On the face of this target that the binder covers, one isoleucine stands out: a greasy side chain on a helix, with an acidic aspartate just before it in the chain. The target is the tRNA(adenine(34)) deaminase of Cyanophyceae, an enzyme that converts adenosine to inosine at the tRNA wobble position. Nothing here was tested at the bench; the structures and every effect on binding are a model's predictions.

Target sequence: MSRQQATEKDLACIDIVIAEANAAIDAGKAGVGAMLTWRGDVLAVCHNTYAETHDITAHGEMTVLRKLAEKLDAMSVEEKQDLCMYVTLEPCLMCMAAMSYAGIPRVVYAALSEDANIEQALLEGETARTINDGLVRGPIELVPGVRREQGIRLLERMHMRSGEPDSGVGHTG

Starting binder sequence: RFDLTFEEFKELFGKLSEEDQDFFKNLFKNMLSADDEEKTLEYMYRVFEVYYEYEYDEDGLSEEEFAELLREFLESFKLIKQ

Predicted complex (target, then binder):
């Protein structure tokens, strides 16, 4: 049972990123989507770009952050407080660290780590919450399980649902 | 099951006021950095499919029910700009 702390805006935003992820899967690409918003603007909508780049670190969140690197660098600490990252799957250790470095204050996600094949986790017991507890720059606000069933369907399409046979596909995050 | 086709979606969308059509096309076009109206509408259709699947799990809706659901869907997206 997911806890609903999402706004109606968050639901609309997650619907967009789920559609991006579905389109990526239709095109034979990795179906983990990410989107960054700021003050009513969608700054970028991306998906995990491993298929396009052969970069195993090119998670959806990383693709967004790299695409927006110059824009984010130009923002003040105060301006960054209105940023929000939307992701179809709970962010991993790498992406939580990257978002902490970038000053992303809020992350909304659909599927939880427990919904996915845990063999691709980097830490024992890894969740966004447990990583968050260790961030010396302060915690990122987490809004888990928004459109969780739709996030799980994406995992099923990618054969990454918890309890499914491992297909050798390592394109998470 | 989502059984509304893209062509049927475009027909329903076309029944909105010209002002609403322009607003939502521009909103989605700006999100996508796309100049292609057909691709913008196709993306909107994909997002509407996600919204519908969340709201319903029954036999297909009538045209009038889809029209009402489309209006509710698009109203939720005005909130992004607030």
């Amino acid at each position: 049972m997911s806890r609903q702390q999402a706004t109606e805006k968050d639901l609309a935003c997650i619907d967009i990123v789920i559609a991006e992820a579905n389109a990526a899967i239709d095109a034979g690409k990795a179906g983990v989507g990410a989107m960054l918003t700021w003050r009513g603007d969608v700054l970028a909508v991306c998906h995990n770009t491993y298929a396009e780049t052969h970069d195993i670190t090119a998670h959806g969140e990383m693709t967004v952050l790299r695409k927006l690197a110059e824009k984010l660098d130009a923002m003040s600490v105060e301006e960054k407080q209105d940023l929000c990252m939307y992701v179809t799957l709970e962010p991993c250790l790498m992406c939580m660290a990257a978002m902490s470095y970038a000053g992303i204050p809020r992350v909304v996600y659909a599927a939880l780590s427990e919904d996915a094949n845990i063999e691709q986790a980097l830490l024992e017991g890894e969740t966004a919450r447990t990583i968050n507890d260790g961030l010396v720059r302060g915690p990122i606000e987490l809004v888990p399980g928004v459109r969780r069933e739709q996030g799980i369907r994406l995992l099923e399409r990618m054969h990454m649902r918890s309890g499914e046979p491992d297909s050798g596909v390592g394109h998470t995050g | 099951r989502f059984d509304l086709t893209f062509e049927e979606f475009k027909e329903l969308f076309g029944k909105l006021s010209e002002e609403d059509q322009d607003f939502f096309k521009n909103l989605f076009k700006n999100m996508l950095s796309a100049d292609d109206e057909e691709k913008t509408l196709e993306y909107m259709y994909r997002v509407f499919e996600v919204y519908y699947e969340y709201e319903y799990d029954e036999d297909g809706l009538s045209e009038e029910e889809f029209a009402e659901l489309l209006r509710e869907f698009l109203e939720s997206f005005k909130l992004i700009k607030q």

That isoleucine is the target's Ile16. In the starting design, the binder's Met31, Tyr43, Val47 and Phe77 all packed against it. Around it lay greasy Ala12 and Val42, and charged Glu8, Asp15, Asp41 and Arg147. Each variant below was compared with the incumbent, the best design so far, which at first was the starting design.

After p.Val50Thr + p.Ile80His, the affinity for the target was predicted to be far lower. In the incumbent, Val50 on binder helix 3 packed against the target's Asp15, Ile18 and Ala19, while Ile80 on helix 4 covered Ala12 and Cys13. The model could not place the variant reliably, so its new contacts cannot be read. Both substitutions put polar groups where greasy ones had been, a possible reason. The incumbent stayed.

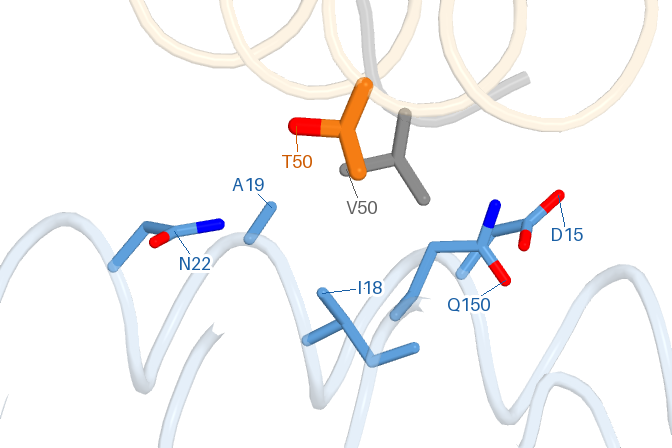
The binder's p.Val50Thr, old side chain gray and new one orange, with the target's Asp15, Ile18, Ala19, Asn22 and Gln150 in blue. In every panel, a dashed line is a polar contact in that particular model; the description keeps to bonds found in a majority of the models.

With p.Val50Met + p.Tyr54Gln, the binder was predicted to rank far below the incumbent. Val50 had the packing just described, and Tyr54, one turn further along helix 3, lay against the target's Arg147 and Gln150. Again no dependable placement emerged. Methionine is longer than valine and may not have fitted, but the loss of the tyrosine ring could matter equally. The incumbent was kept.

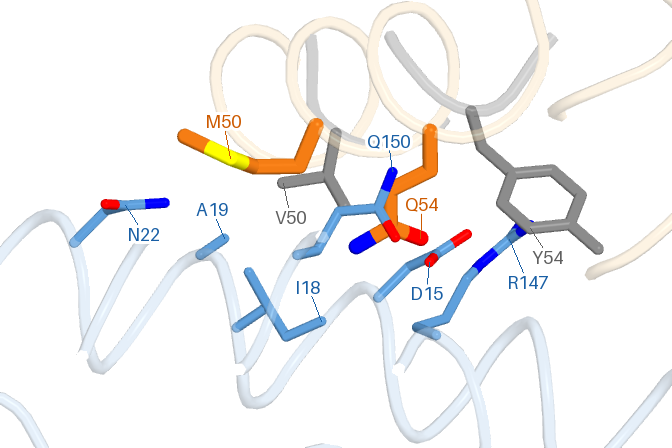
The binder's p.Val50Met and p.Tyr54Gln near the target's Asp15, Ile18, Ala19, Asn22, Arg147 and Gln150.

The p.Asn30Gln + p.Leu79Ala variant was predicted to show better binding. Asn30, on helix 2, had no steady contact with the target; Gln30 made a slight one with Asp41. On helix 4, Leu79 had packed on the target's Glu8, and the smaller Ala79 packed on both Glu8 and Lys9. A small side chain perhaps suits this charged spot, though the pair was not separated. This variant became the incumbent.

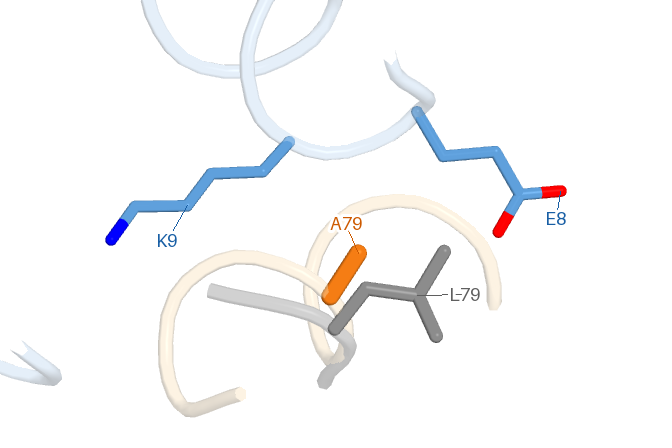
The binder's p.Leu79Ala beside the target's Glu8 and Lys9.

The p.Val50Leu + p.Tyr54Phe variant was built from the incumbent. Toward the target, it was predicted to be much the weaker binder. Val50 still packed on Asp15, Ile18 and Ala19, and Tyr54 on Arg147, before the change; afterwards the model gave no pose worth reading. Phe54 kept the aromatic ring, so leucine's extra bulk at position 50 is one plausible cause, though not an isolated one. The incumbent stood.

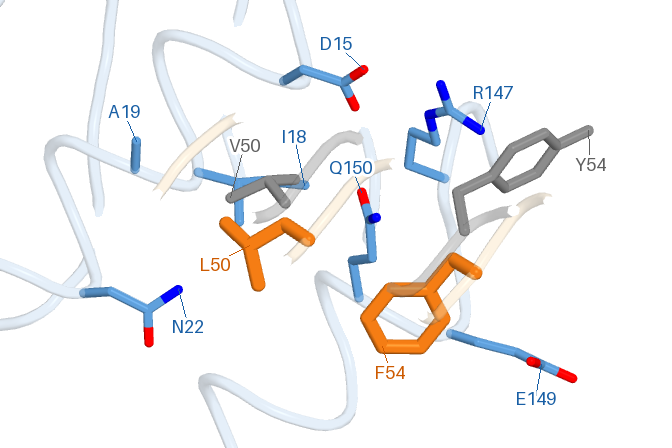
The binder's p.Val50Leu and p.Tyr54Phe near the target's Asp15, Ile18, Ala19, Asn22, Arg147, Glu149 and Gln150.

Relative to the incumbent, p.Arg46Leu + p.Glu53Phe was predicted to make the binder a far poorer binder of the target. Arg46 on helix 3 had formed a salt bridge with the target's Asp26 and packed on Ala23. Leu46 only grazed Ala19. At position 53, glutamate and phenylalanine alike made slight contact with Gln150 and Arg153. The lost charge pairing at Arg46 probably contributed. The incumbent was unchanged.

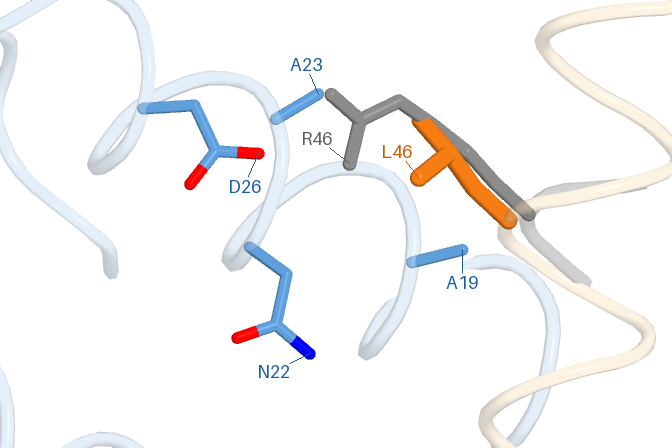
The binder's p.Arg46Leu near the target's Ala19, Asn22, Ala23 and Asp26.

After p.Met31Lys + p.Arg46Tyr, the affinity for the target was predicted to be far lower. Met31 on helix 2 had packed on the target's Ile16, Val42 and Val45; Lys31 kept only Val45 and added a salt bridge with Glu20. Tyr46 replaced Arg46's salt bridge to Asp26 with a hydrogen bond and lost Ala23. The binder's Phe28 newly packed on Ile16. A charged lysine likely suits this greasy patch poorly, but the two changes came together. The incumbent remained.

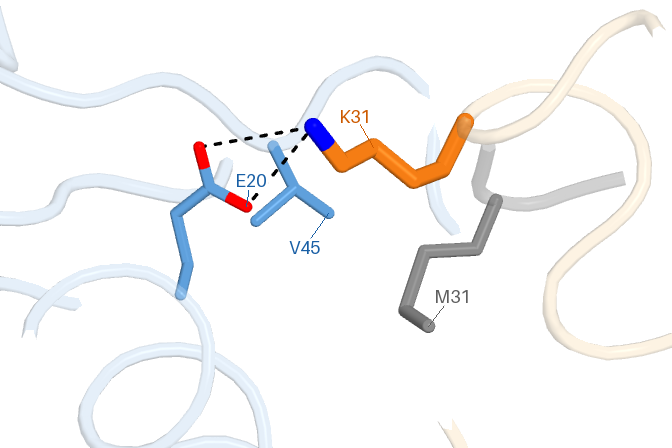
The binder's p.Met31Lys near the target's Glu20 and Val45.

With p.Arg46Ile + p.Val47Asn, the binder was predicted to rank far below the incumbent. Arg46 had the salt bridge to Asp26, and its neighbor Val47 packed on the target's Asp15, Ile16 and Ala19. The variant's placement was too uncertain to show what replaced them. Polar asparagine is an unlikely partner for Ile16, while isoleucine cannot pair with Asp26; either could have hurt. The incumbent was retained.

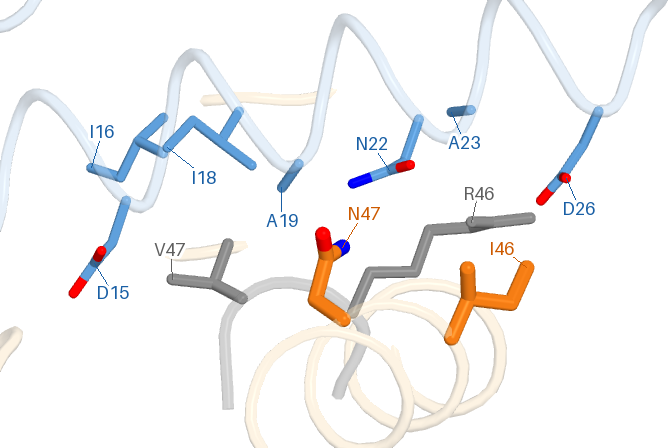
The binder's p.Arg46Ile and p.Val47Asn near the target's Asp15, Ile16, Ile18, Ala19, Asn22, Ala23 and Asp26.

The p.Gln30Met + p.Ala79Met variant was predicted to show much poorer binding. Gln30 had touched the target's Asp41 lightly, and Ala79 had packed on Glu8 and Lys9. No trustworthy pose was found for the double change. It placed two long, greasy side chains near charged residues, which may explain the drop without saying which mattered more. The incumbent held.

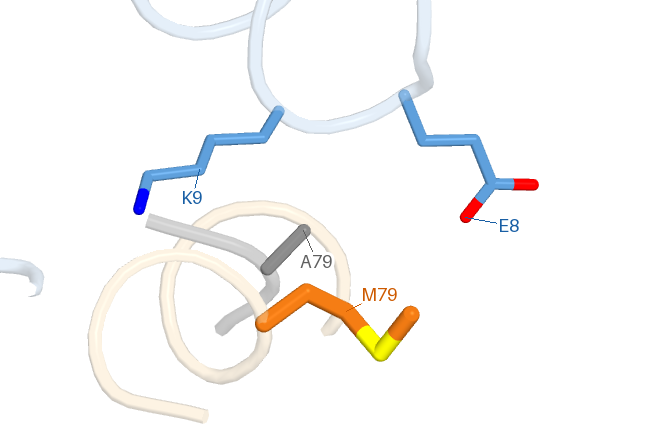
The binder's p.Ala79Met beside the target's Glu8 and Lys9.

The p.Met31Val + p.Tyr54Gly variant was built from the incumbent. Toward the target, it was predicted to be the stronger binder. Val31 still packed on Ile16 and Val42, though not Val45. Gly54 gave up the ring's packing on Arg147, but its backbone hydrogen-bonded to that residue. Elsewhere, Phe28 packed on Ile16, Val50's backbone hydrogen-bonded to Gln150, and Glu55 formed a salt bridge with Arg147; Lys81 lost its salt bridge to Asp41. Less bulk at position 54 may have helped the backbone take part. This variant became the incumbent, with credit shared between the substitutions.

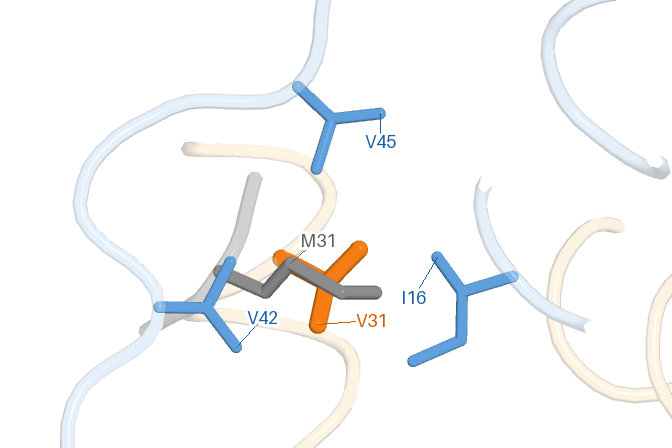
The binder's p.Met31Val near the target's Ile16, Val42 and Val45.

Relative to the incumbent, p.Glu53Ser + p.Ile80Glu was predicted to make the binder a far poorer binder of the target. Glu53 had made only slight contact with Gln150 and Arg153, whereas Ile80 packed on Ala12 and Cys13. The model offered no reliable view of the new contacts. A negative charge in place of Ile80's greasy packing is the likelier problem, though this pair does not prove it. The incumbent carried on.

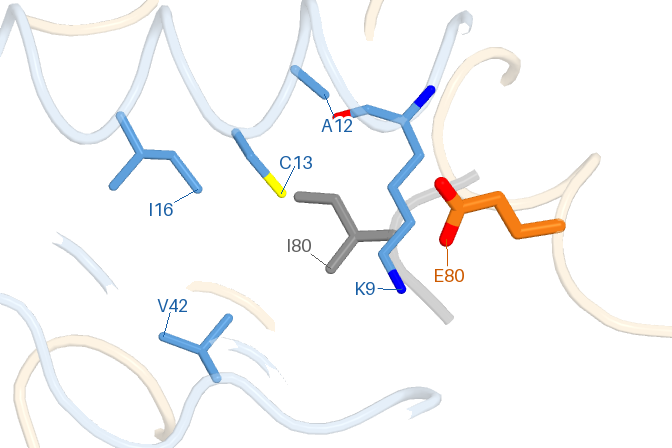
The binder's p.Ile80Glu near the target's Lys9, Ala12, Cys13, Ile16 and Val42.

After p.Val50Ile + p.Lys81Glu, the affinity for the target was predicted to be far lower. Val50 had its packing on Asp15, Ile18 and Ala19 plus the backbone bond to Gln150. Lys81, on helix 4, packed on the target's Gly40 and hydrogen-bonded to its backbone. The variant could not be placed with confidence. Reversing the charge at position 81, close to acidic Asp41, probably did harm, but isoleucine's added size may have too. The incumbent stayed in place.

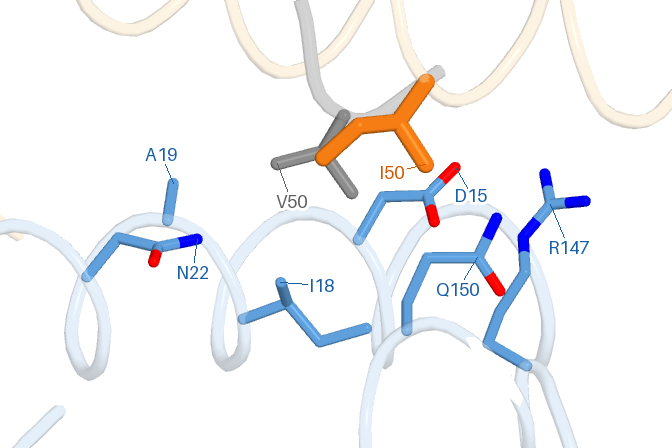
The binder's p.Val50Ile near the target's Asp15, Ile18, Ala19, Asn22, Arg147 and Gln150.

With p.Tyr51His + p.Ile80Asn, the binder was predicted to rank far below the incumbent. Tyr51 on helix 3 had only grazed Asp15 and Arg147, and His51 hydrogen-bonded to both. Asn80, however, lost Ala12 and Cys13 and merely brushed Lys9. Nearby, Ala79 lost Glu8 and Lys9, and Lys81 lost its bond to Gly40's backbone. The new polar bonds apparently did not repay the lost packing. The incumbent was kept.

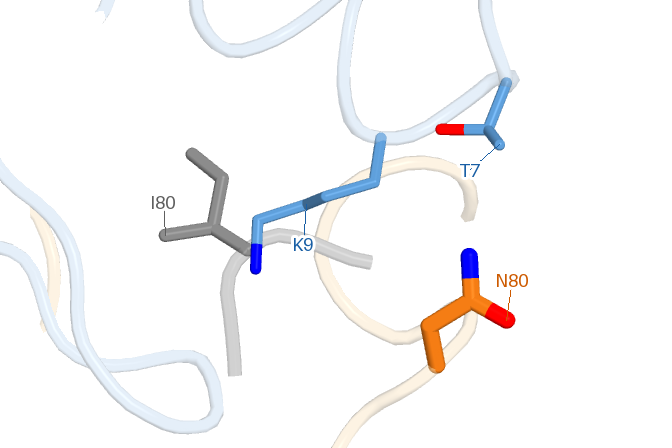
The binder's p.Ile80Asn near the target's Thr7 and Lys9.

The p.Glu55Arg + p.Glu75Tyr variant was predicted to show essentially unchanged binding. Glu55 had formed a salt bridge with Arg147; Arg55 formed one with Asp15 instead, but sat near the like-charged Arg147. Tyr75 lost Glu75's slight contact with Glu8. The backbone bonds from Val50 and Gly54 also went, as did Ser76's packing on Glu8. The new charge pair may have offset these losses. The incumbent was not replaced.

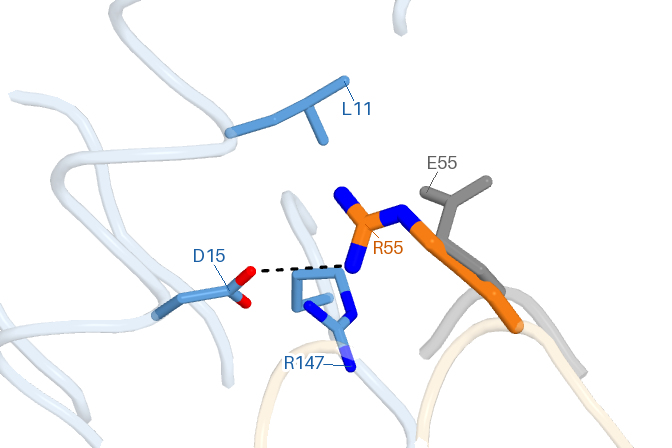
The binder's p.Glu55Arg near the target's Leu11, Asp15 and Arg147.

The p.Tyr43Gly + p.Ser76Arg variant was built from the incumbent. Toward the target, it was predicted to be much the weaker binder. Tyr43 on helix 3 had hydrogen-bonded to the target's Glu20, and Gly43 made no steady contact. On helix 4, Ser76 had packed on Glu8, whereas Arg76 formed a salt bridge with Glu20 and packed on Ala23. The whole binder sat differently, so these contacts do not compare one for one. Glycine has no side chain to replace tyrosine's bond, a possible factor. The incumbent stayed.

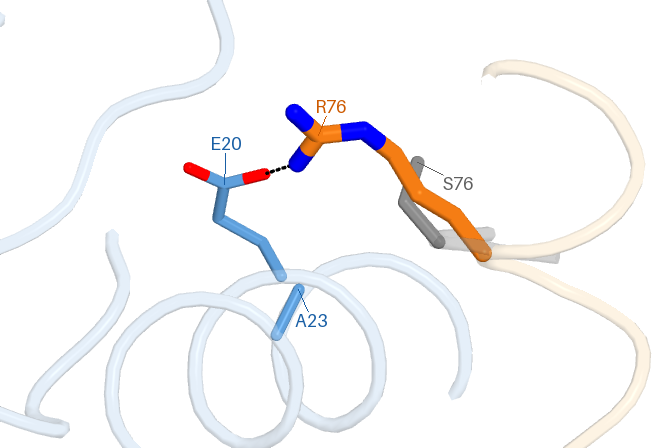
The binder's p.Ser76Arg near the target's Glu20 and Ala23.

Relative to the incumbent, p.Tyr51Phe + p.Ser76Arg was predicted to make the binder a better binder of the target. Phe51 grazed Asp15 and Arg147 just as Tyr51 had. Arg76 packed on Glu8, Leu11 and Ala12 and formed a salt bridge with Glu8, despite lying near like-charged Arg147. Lys81 also regained its salt bridge with Asp41. Pairing opposite charges at Glu8 probably helped, although Phe51's share is unknown. This variant became the incumbent.

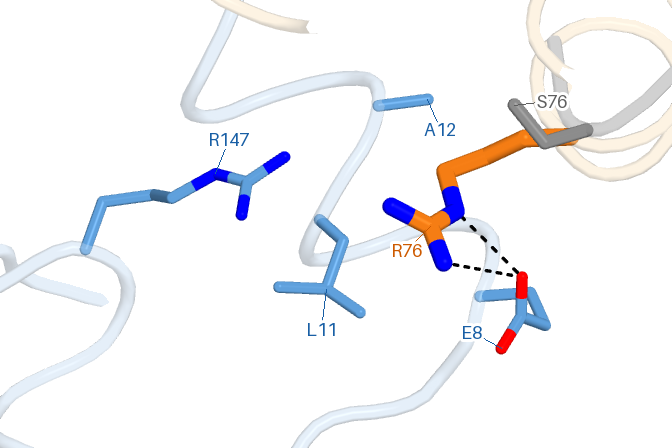
The binder's p.Ser76Arg near the target's Glu8, Leu11, Ala12 and Arg147.

That variant was the overall best, predicted to bind far better than the starting design. It carried Gln30, Val31, Phe51, Gly54, Arg76 and Ala79.

Final binder sequence: RFDLTFEEFKELFGKLSEEDQDFFKNLFKQVLSADDEEKTLEYMYRVFEVFYEGEYDEDGLSEEEFAELLREFLERFKAIKQ

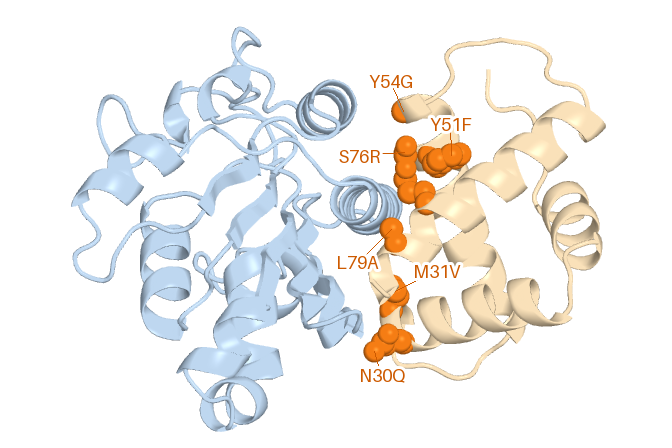
The whole final complex, target pale blue and binder pale orange, with side chains that differ from the start as orange spheres.

What did this target want from a binder? The predictions favored a greasy core around Ile16, with binder Phe28, Val31, Val47 and Phe77 packed on it and Ile80 covering Ala12 and Cys13. Histidine, glutamate and asparagine at position 80 all accompanied large predicted losses. Val50 was best left alone: threonine, methionine, leucine and isoleucine all fared far worse, always beside a second change. Around the core, charges should be matched: Arg76 to Glu8, Lys81 to Asp41, Glu55 to Arg147. Gln30 suited the edge, where it finally hydrogen-bonded to Asp41. Small residues were favored at 79 and 54, where alanine and glycine appeared in improved variants. Tyr43, bonded to Glu20, was worth keeping. So was Arg46, more tentatively, since its early contact with Asp26 was absent from the final interface. The things to avoid were polar groups in the greasy core, extra bulk at Val50 and a negative charge near Asp41. Because every substitution was tried in a pair, these remain leanings rather than rules.